# Minibinder variants against Staphylococcus aureus molybdopterin synthase

The target is the molybdopterin synthase catalytic subunit from Staphylococcus aureus.

Target sequence: MKQFEIVIEPIQTEQYREFTINEYQGAVVVFTGHVREWTKGVKTEYLEYEAYIPMAEKKLAQIGDEINEKWPGTITSIVHRIGPLQISDIAVLIAVSSPHRKDAYRANEYAIERIKEIVPIWKKEIWEDGSKWQGHQKGNYEEAKREE

Starting binder: RTELERIAEQMANAKTLLELARLMKRAVRNWKRNGLTREKLYMVLEALLAFAEANGPEGDDFVTMLVFLAGMHRDNLDELEAKVEGVERIVQ

Backbone model:
Amino acid sequence: MKQFEIVIEPIQTEQYREFTINEYQGAVVVFTGHVREWTKGVKTEYLEYEAYIPMAEKKLAQIGDEINEKWPGTITSIVHRIGPLQISDIAVLIAVSSPHRKDAYRANEYAIERIKEIVPIWKKEIWEDGSKWQGHQKGNYEEAKREE
Amino acid sequence: RTELERIAEQMANAKTLLELARLMKRAVRNWKRNGLTREKLYMVLEALLAFAEANGPEGDDFVTMLVFLAGMHRDNLDELEAKVEGVERIVQ
Repeated sequence: MKQFEIVIEPIQTEQYREFTINEYQGAVVVFTGHVREWTKGVKTEYLEYEAYIPMAEKKLAQIGDEINEKWPGTITSIVHRIGPLQISDIAVLIAVSSPHRKDAYRANEYAIERIKEIVPIWKKEIWEDGSKWQGHQKGNYEEAKREE
Repeated sequence: RTELERIAEQMANAKTLLELARLMKRAVRNWKRNGLTREKLYMVLEALLAFAEANGPEGDDFVTMLVFLAGMHRDNLDELEAKVEGVERIVQ
């Protein structure tokens, strides 16, 4: 396993948690993001995730570096699954350890938000009569540059 | 070598955000004429990543946005072209 990776196979959760543990870590927080069904008459049949892996793994590692800078003493591991996923499958796992629990919680929340902002992962929802790729880029570069 | 391969090489070696935006626009127009496949998309994404590695934080942010636009709009290349044209105007 790698500390920061994209995988096609089902996520084996324990190895990422175990990676973050040593004698200085008093807490580990594990987040798992799962494929869920939509309500209100629309049934997601399945989701397909895609990533541009070379950039995605670099950006995941960058998030780890950001966390270490903000919360010294933390250890982070992140894995995202791609390909077709069924309802309830784990799409993403984030493990963060720290000497004390507060930093582990804060860093874990930071990680999931940063993934949505900078990691090139797209999901395609498959519906009864269509599909659409979606991304979570933070802000449009066009909007950020409009005031120049 | 194909036209797209030449465009991707130029993107990897671009010196400015404006030059990169113009090359991205040319790549999208090539995709419209010749069809888009995952291989053709990733050829351009690889060139964008190379630009980001060579051009500091502003280059990295710009490339990140282009990568997201390309992935998000791959099934509507007219919309992708319009988005890239908008970005080109901003960095002019």

Every structure and binding effect here is computed rather than measured.

## Step 1: L17→Y, R38→I, F68→I

L17→Y, R38→I and F68→I yield a binder predicted to grip the target less firmly than the starting design. On helix 3, I38 cannot keep arginine's salt bridge to target E50. On helix 4, I68 holds target I118 and gains a backbone hydrogen bond to W122, but lets go of E117 and V119 as the binder repositions. Position 17 stays off the interface. The lost bridge is a plausible cost, though it is not isolated.

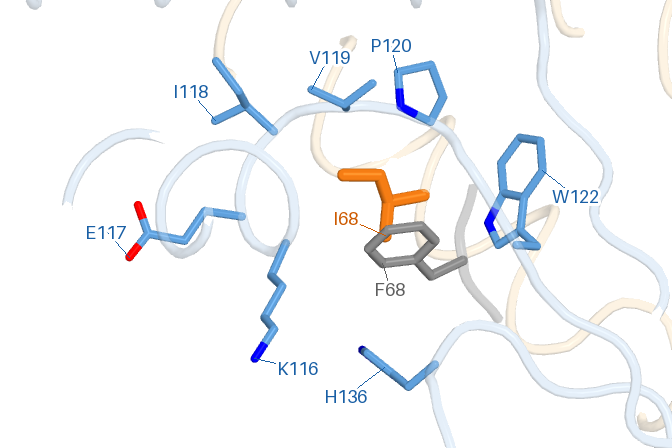
F68→I near target E117, I118, V119 and W122, with the old side chain gray, the new one orange and target residues blue. Each close-up shows one of several predicted models, with close polar atoms joined by dashes; only those that persist from model to model count as bonds in the text.

## Step 2: Y42→F, F62→L, M72→A

Introduced into the starting binder, Y42→F, F62→L and M72→A impair predicted binding. Y42, on helix 3, hydrogen-bonds to target E50 and the A51 backbone. Phenylalanine still rests against target Y52 but lacks the hydroxyl for those bonds, which may explain the loss. L62 makes no lasting contact, while A72 meets target Q137 and G139.

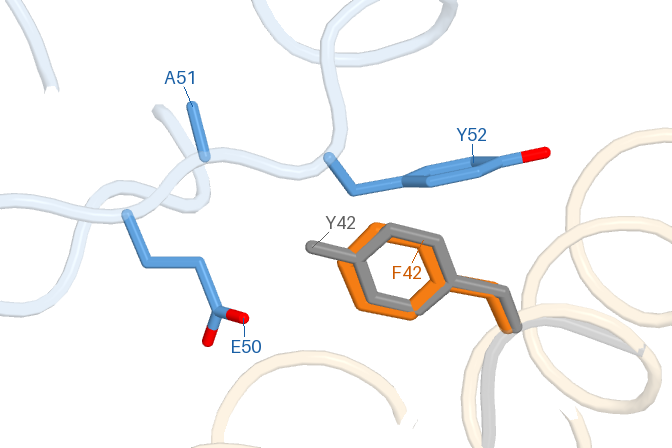
Y42→F beside target E50, A51 and Y52, with the old binder superposed on the new pose.

## Step 3: R38→D, Y42→R, F62→L

Think of R38→D, Y42→R and F62→L as a large downgrade to predicted binding. None of the new side chains engages the target, and the binder moves. Positions 38 and 42 give up their hold on target E50, A51 and Y52, probably because aspartate repels the glutamate and arginine poorly replaces an aromatic ring.

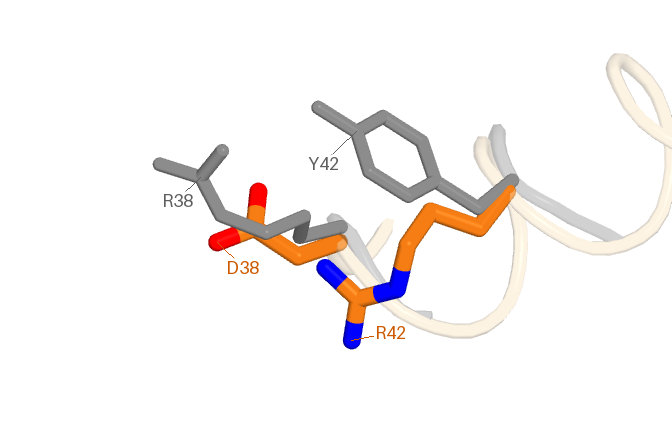
Y42→R and R38→D, with the old binder superposed on the new pose.

## Step 4: E53→L, R74→F

E53→L and R74→F yield a binder expected to hold far less firmly than the running best. E53 on helix 3 pairs with target K58, and R74 in a loop pairs with target E50. Afterwards L53 merely leans on K58, and F74 lies against target W133. Nonpolar contact seems a poor exchange for these salt bridges.

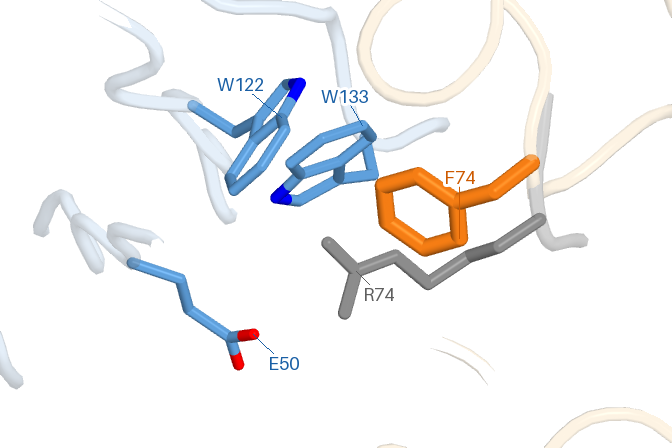
R74→F with target E50, W122 and W133.

## Step 5: Y42→F, F62→L

When introduced together, Y42→F and F62→L weaken modelled binding. This is step 2 with M72 left alone, so the loss does not require A72. L62 now reaches target Y141, but F42 again forfeits the hydrogen bonds to target E50 and A51, making the missing hydroxyl the likelier cause.

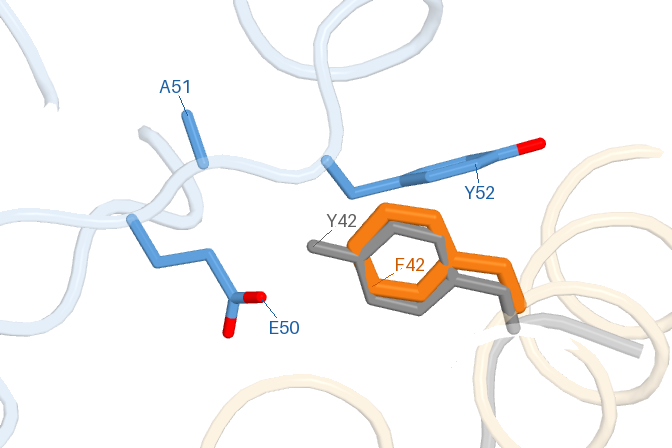
Y42→F beside target E50, A51 and Y52.

## Step 6: R38→N, F62→E, M72→Y

Think of R38→N, F62→E and M72→Y as a predicted downgrade. The short, neutral N38 drops the bridge to target E50, and E62 brings a negative charge close to target E147. In the altered pose, Y72 spreads over target W133, Q134, G135 and N140, apparently too little to offset the poorer electrostatics.

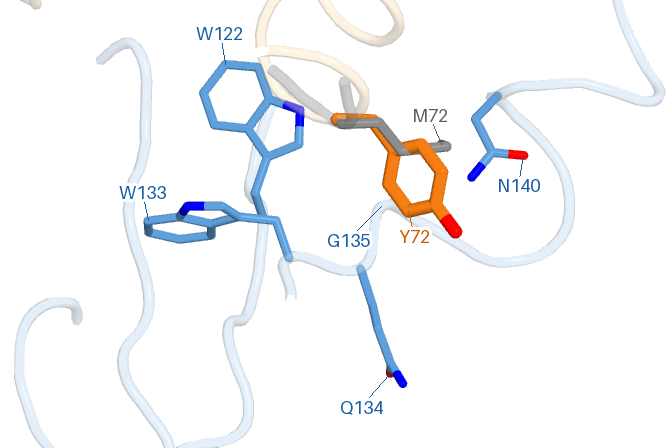
M72→Y among target W133, Q134, G135 and N140.

## Step 7: R38→K, Y42→F, D75→G

R38→K, Y42→F and D75→G give a much weaker computed grip than the running best. K38 preserves its bridge to target E50, but F42 cannot hydrogen-bond there, and binder R74 loses E50 as the pose changes. Position 75 has no stable contact either way, although glycine could loosen the loop that presents R74.

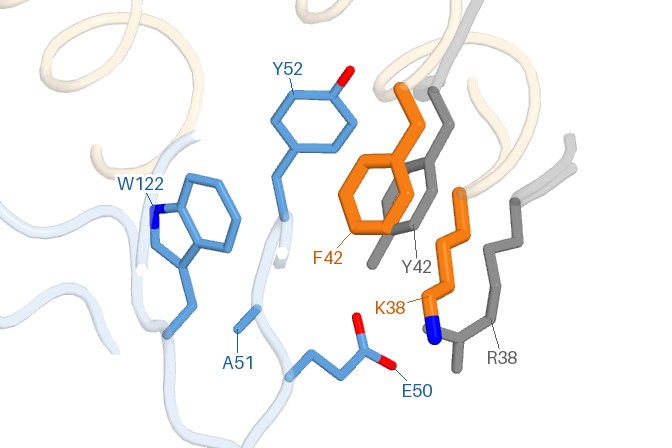
Y42→F and R38→K with target E50, A51, Y52 and W122.

## Step 8: L45→P, M72→V, I90→Y

In this binder, L45→P, M72→V and I90→Y severely impair predicted binding. P45 still meets target Y52, but proline probably distorts helix 3: the binder resettles and its Y42 loses the hydrogen bond to target E50. V72 only grazes the target. Y90, on helix 5, gains backbone partners in target E147 and E148 without rescuing the design.

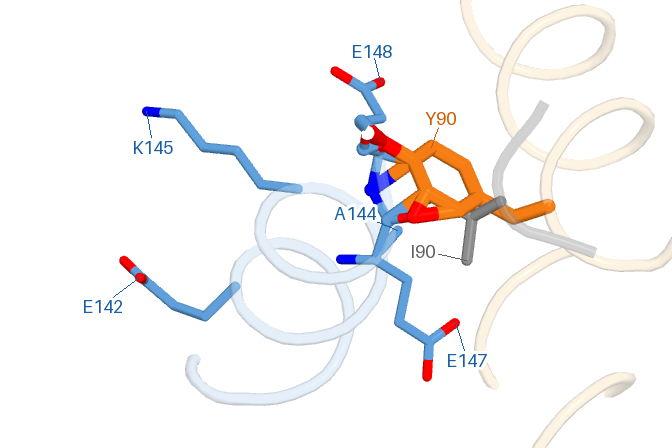
I90→Y near target K145, E147 and E148.

## Step 9: L45→F, M65→Y, M72→K

Think of L45→F, M65→Y and M72→K as an upgrade to predicted binding. Where L45 reaches only target Y52, the larger F45 spans Y52 and W122, a natural setting for an aromatic ring. On helix 4, Y65 finds target Y141, which methionine did not, while K72 remains marginal. Either new ring could account for the gain. All three changes carry forward as the running best.

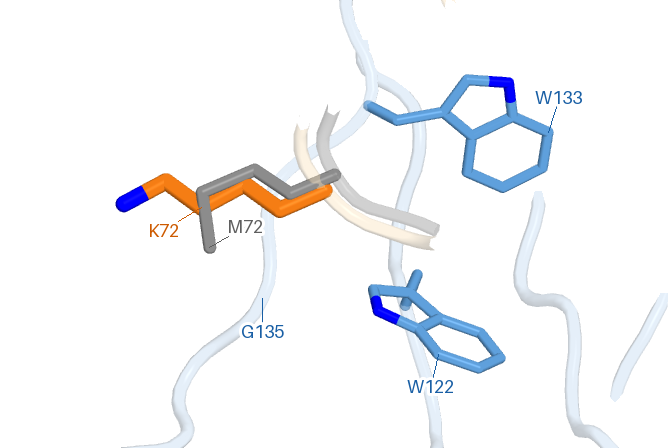
M72→K near target W122, W133 and G135.

## Step 10: F68→M, R74→Y

F68→M and R74→Y yield a binder predicted to grip less firmly than the running best. M68 keeps most of phenylalanine's footprint, covering target E117 through P120. Y74, however, trades the bridge with target E50 for contacts with K124 and W127. The binder slides, and helix 3 loses hydrogen bonds to target A51 and Y52, so position 74 looks the more disruptive change.

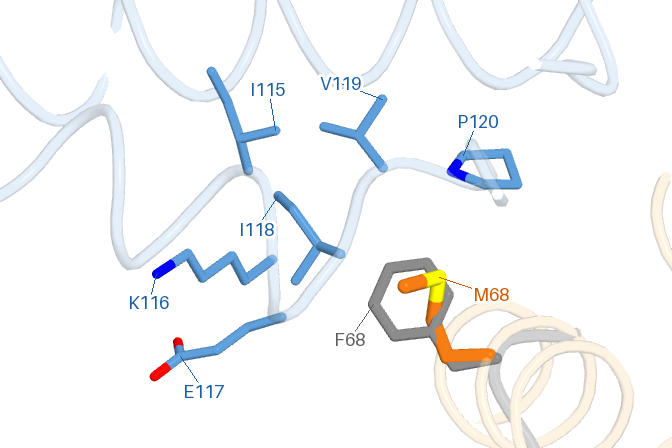
F68→M along target E117 to P120, with the old binder superposed on the new pose.

## Step 11: F62→L, T64→R, F68→Q

Introduced together, F62→L, T64→R and F68→Q have essentially no effect on modelled binding. L62 stays on target Y141. R64 still lies against target M55 and I118 but loses threonine's hydrogen bond to K59. Q68 covers less than the ring did, perhaps compensating through hydrogen bonds with target E117 and W122. The running best stands.

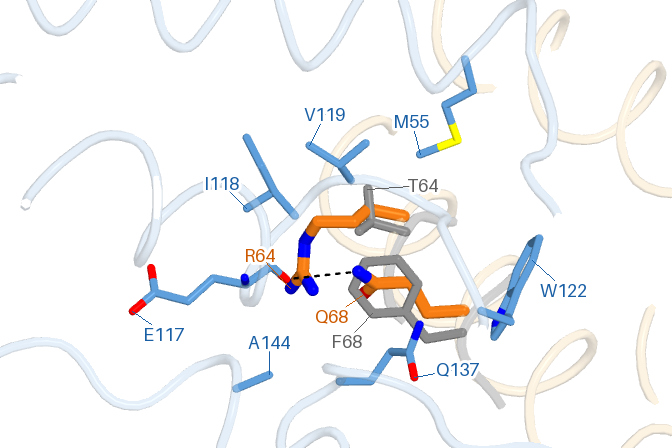
F68→Q and T64→R with target M55, E117, I118 and W122.

## Step 12: F45→L, F68→E

Think of F45→L and F68→E as a slight downgrade in the prediction. Returning to leucine gives up target W122 at position 45. E68 only brushes the target, possibly repelled by its E117, and the binder sits differently. Either change could carry the small cost.

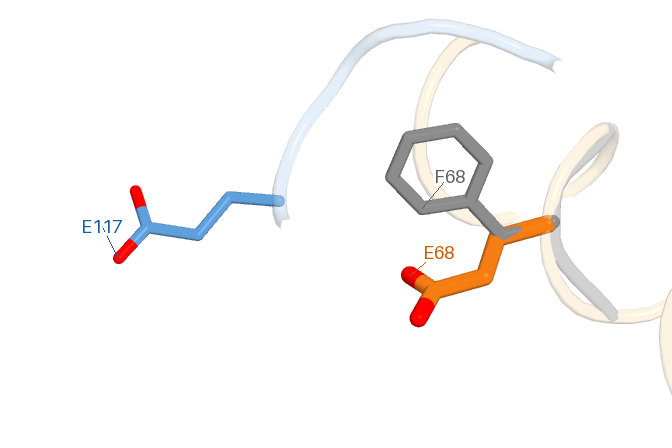
F68→E beside target E117, with the old binder superposed on the new pose.

## Step 13: E58→F, F62→Y, R89→D

E58→F, F62→Y and R89→D yield a binder expected to grip about as firmly as the running best. Y62 meets target Y141 as phenylalanine did, and binder F58 and D89 have no lasting partner on the target. That fits a conservative swap with two peripheral changes, and none is kept.

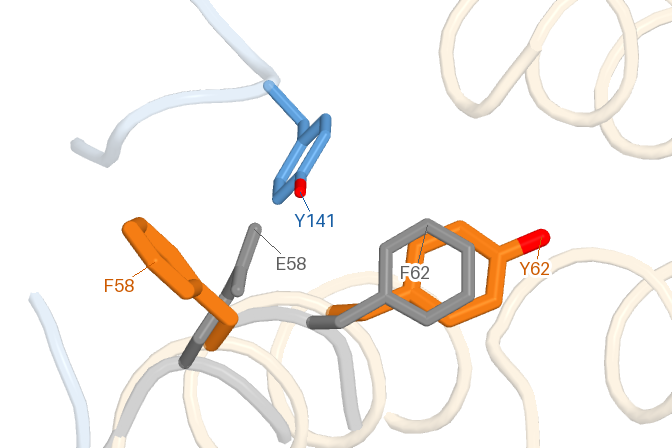
F62→Y and E58→F with target Y141.

## Step 14: F62→L, V87→A

When introduced into this binder, F62→L and V87→A slightly improve predicted binding. L62 retains target Y141, and position 87 on helix 5 remains outside the interface. Binder F68 picks up a backbone hydrogen bond to target W122, but the changed residues' own contacts do not explain the gain. Both changes join the running best.

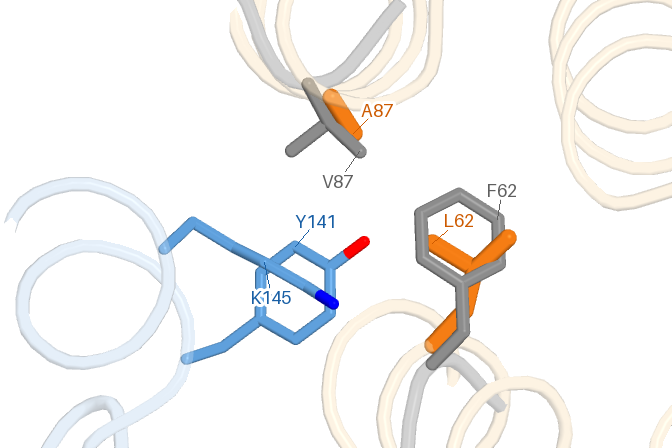
F62→L and V87→A with target Y141 and K145.

## Step 15: E53→D, D61→E, F68→I

Think of E53→D, D61→E and F68→I as a slight upgrade to computed binding. The shorter D53 still pairs with target K58, and E61 leaves a faint contact with target Y141. I68 keeps target I118, P120 and the backbone bond to W122 while shedding E117, V119 and H136. These contacts offer no clear reason for the gain, though they suggest isoleucine was not the main problem in step 1. This becomes the running best.

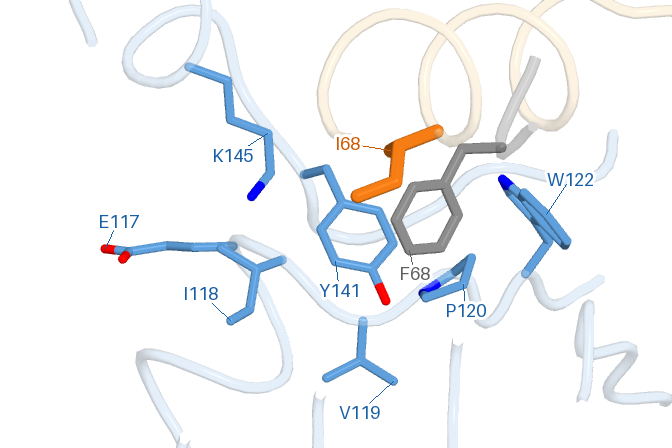
F68→I near target E117, I118, P120 and W122.

## Step 16: T64→V, I68→R

T64→V and I68→R give a predicted grip about as firm as the running best's. V64 stays against target M55 and I118 but has no hydroxyl for K59. R68 hydrogen-bonds to the target backbone at K116, E117, V119 and H136. Gains and losses may cancel, and neither change is retained.

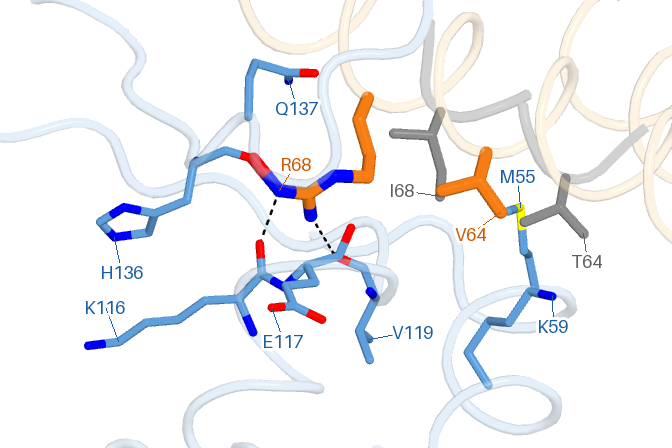
I68→R and T64→V with target M55, K59, K116, E117, V119 and H136.

## Step 17: Y42→F, A70→L, K72→A

Added to the running best, Y42→F, A70→L and K72→A leave modelled binding about the same. F42 loses its hydrogen bonds but lies against target E50, A51 and Y52. L70 makes no stable contact and A72 only glancing ones. New contacts elsewhere, including binder L49 with target Y52, may cover for the hydroxyl. The changes are not kept.

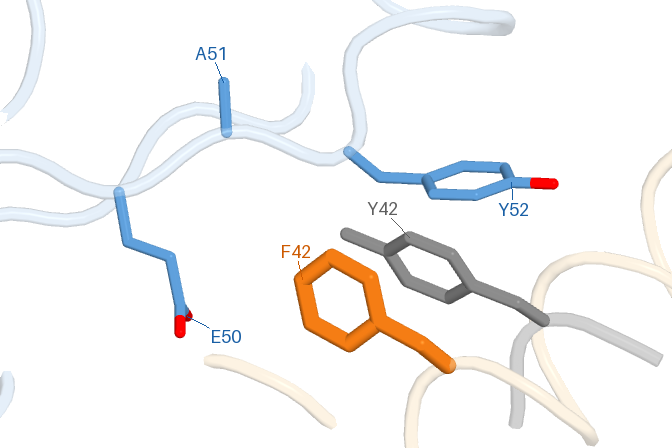
Y42→F beside target E50, A51 and Y52.

## Step 18: Y42→F, E46→W, K83→Q

Think of Y42→F, E46→W and K83→Q as a downgrade to predicted binding. Q83 removes a positive charge near target R146, which ought to help, and the bulky W46 on helix 3 adds only a backbone hydrogen bond to target Y52. F42 again lacks the bonds to target E50 and A51, but given step 17, that may not be the whole explanation.

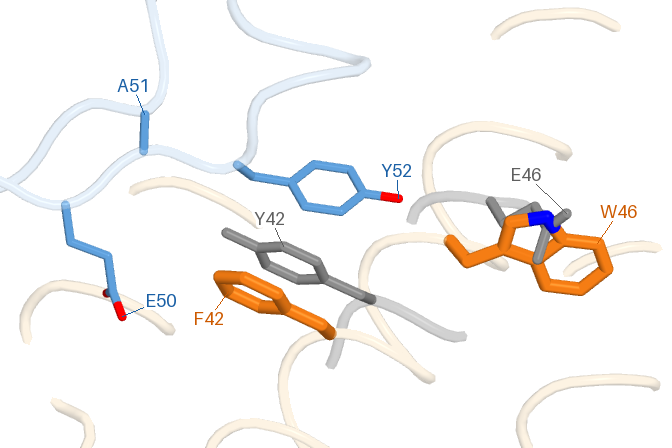
Y42→F and E46→W with target E50, A51 and Y52.

## The design with L45→F, E53→D, D61→E, F62→L, M65→Y, F68→I, M72→K and V87→A

The overall best is the step 15 design, which also carries the changes from steps 9 and 14. It is predicted to bind far better than the start, with a confidently modelled interface.

Final binder: RTELERIAEQMANAKTLLELARLMKRAVRNWKRNGLTREKLYMVFEALLAFADANGPEGDELVTYLVILAGKHRDNLDELEAKVEGAERIVQ

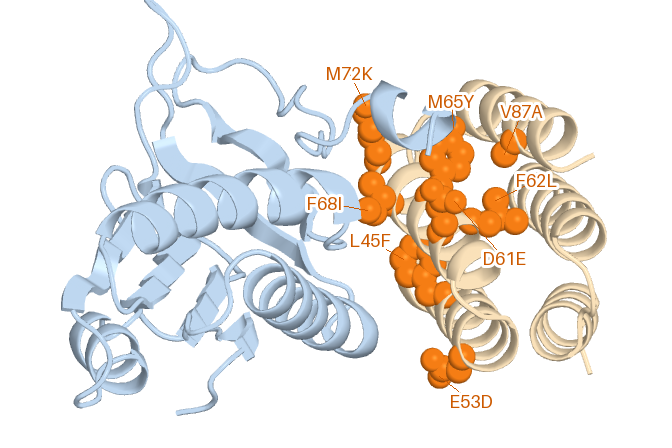
The final complex, with the target pale blue, the binder pale orange and side chains that differ from the start as orange spheres.

## What this target wants from a binder

The predictions favor a nonpolar center flanked by matched charges. Target E50 is best served by binder R38 and R74 together with Y42, which also bonds to the target A51 backbone. Variants with F42 at best break even. Acidic residues at binder positions 53 and 60 pair with target K58 and K59, and either aspartate or glutamate works at 53.

In the center, the models favor an aromatic ring at 45 spanning target Y52 and W122, with binder L49, T64 and V67 around target M55. Position 68, beside target I118, is permissive: phenylalanine, isoleucine, glutamine and arginine all appear in designs that hold their ground. Binder Y65 and L62 belong to improved designs, though neither is tested alone.

The predictions argue against removing the positive charge at 38 or 74, placing proline in helix 3, or setting acidic side chains next to target E117 or E147. Extra contacts at the rim generally fail to make up for a weakened hold on target E50.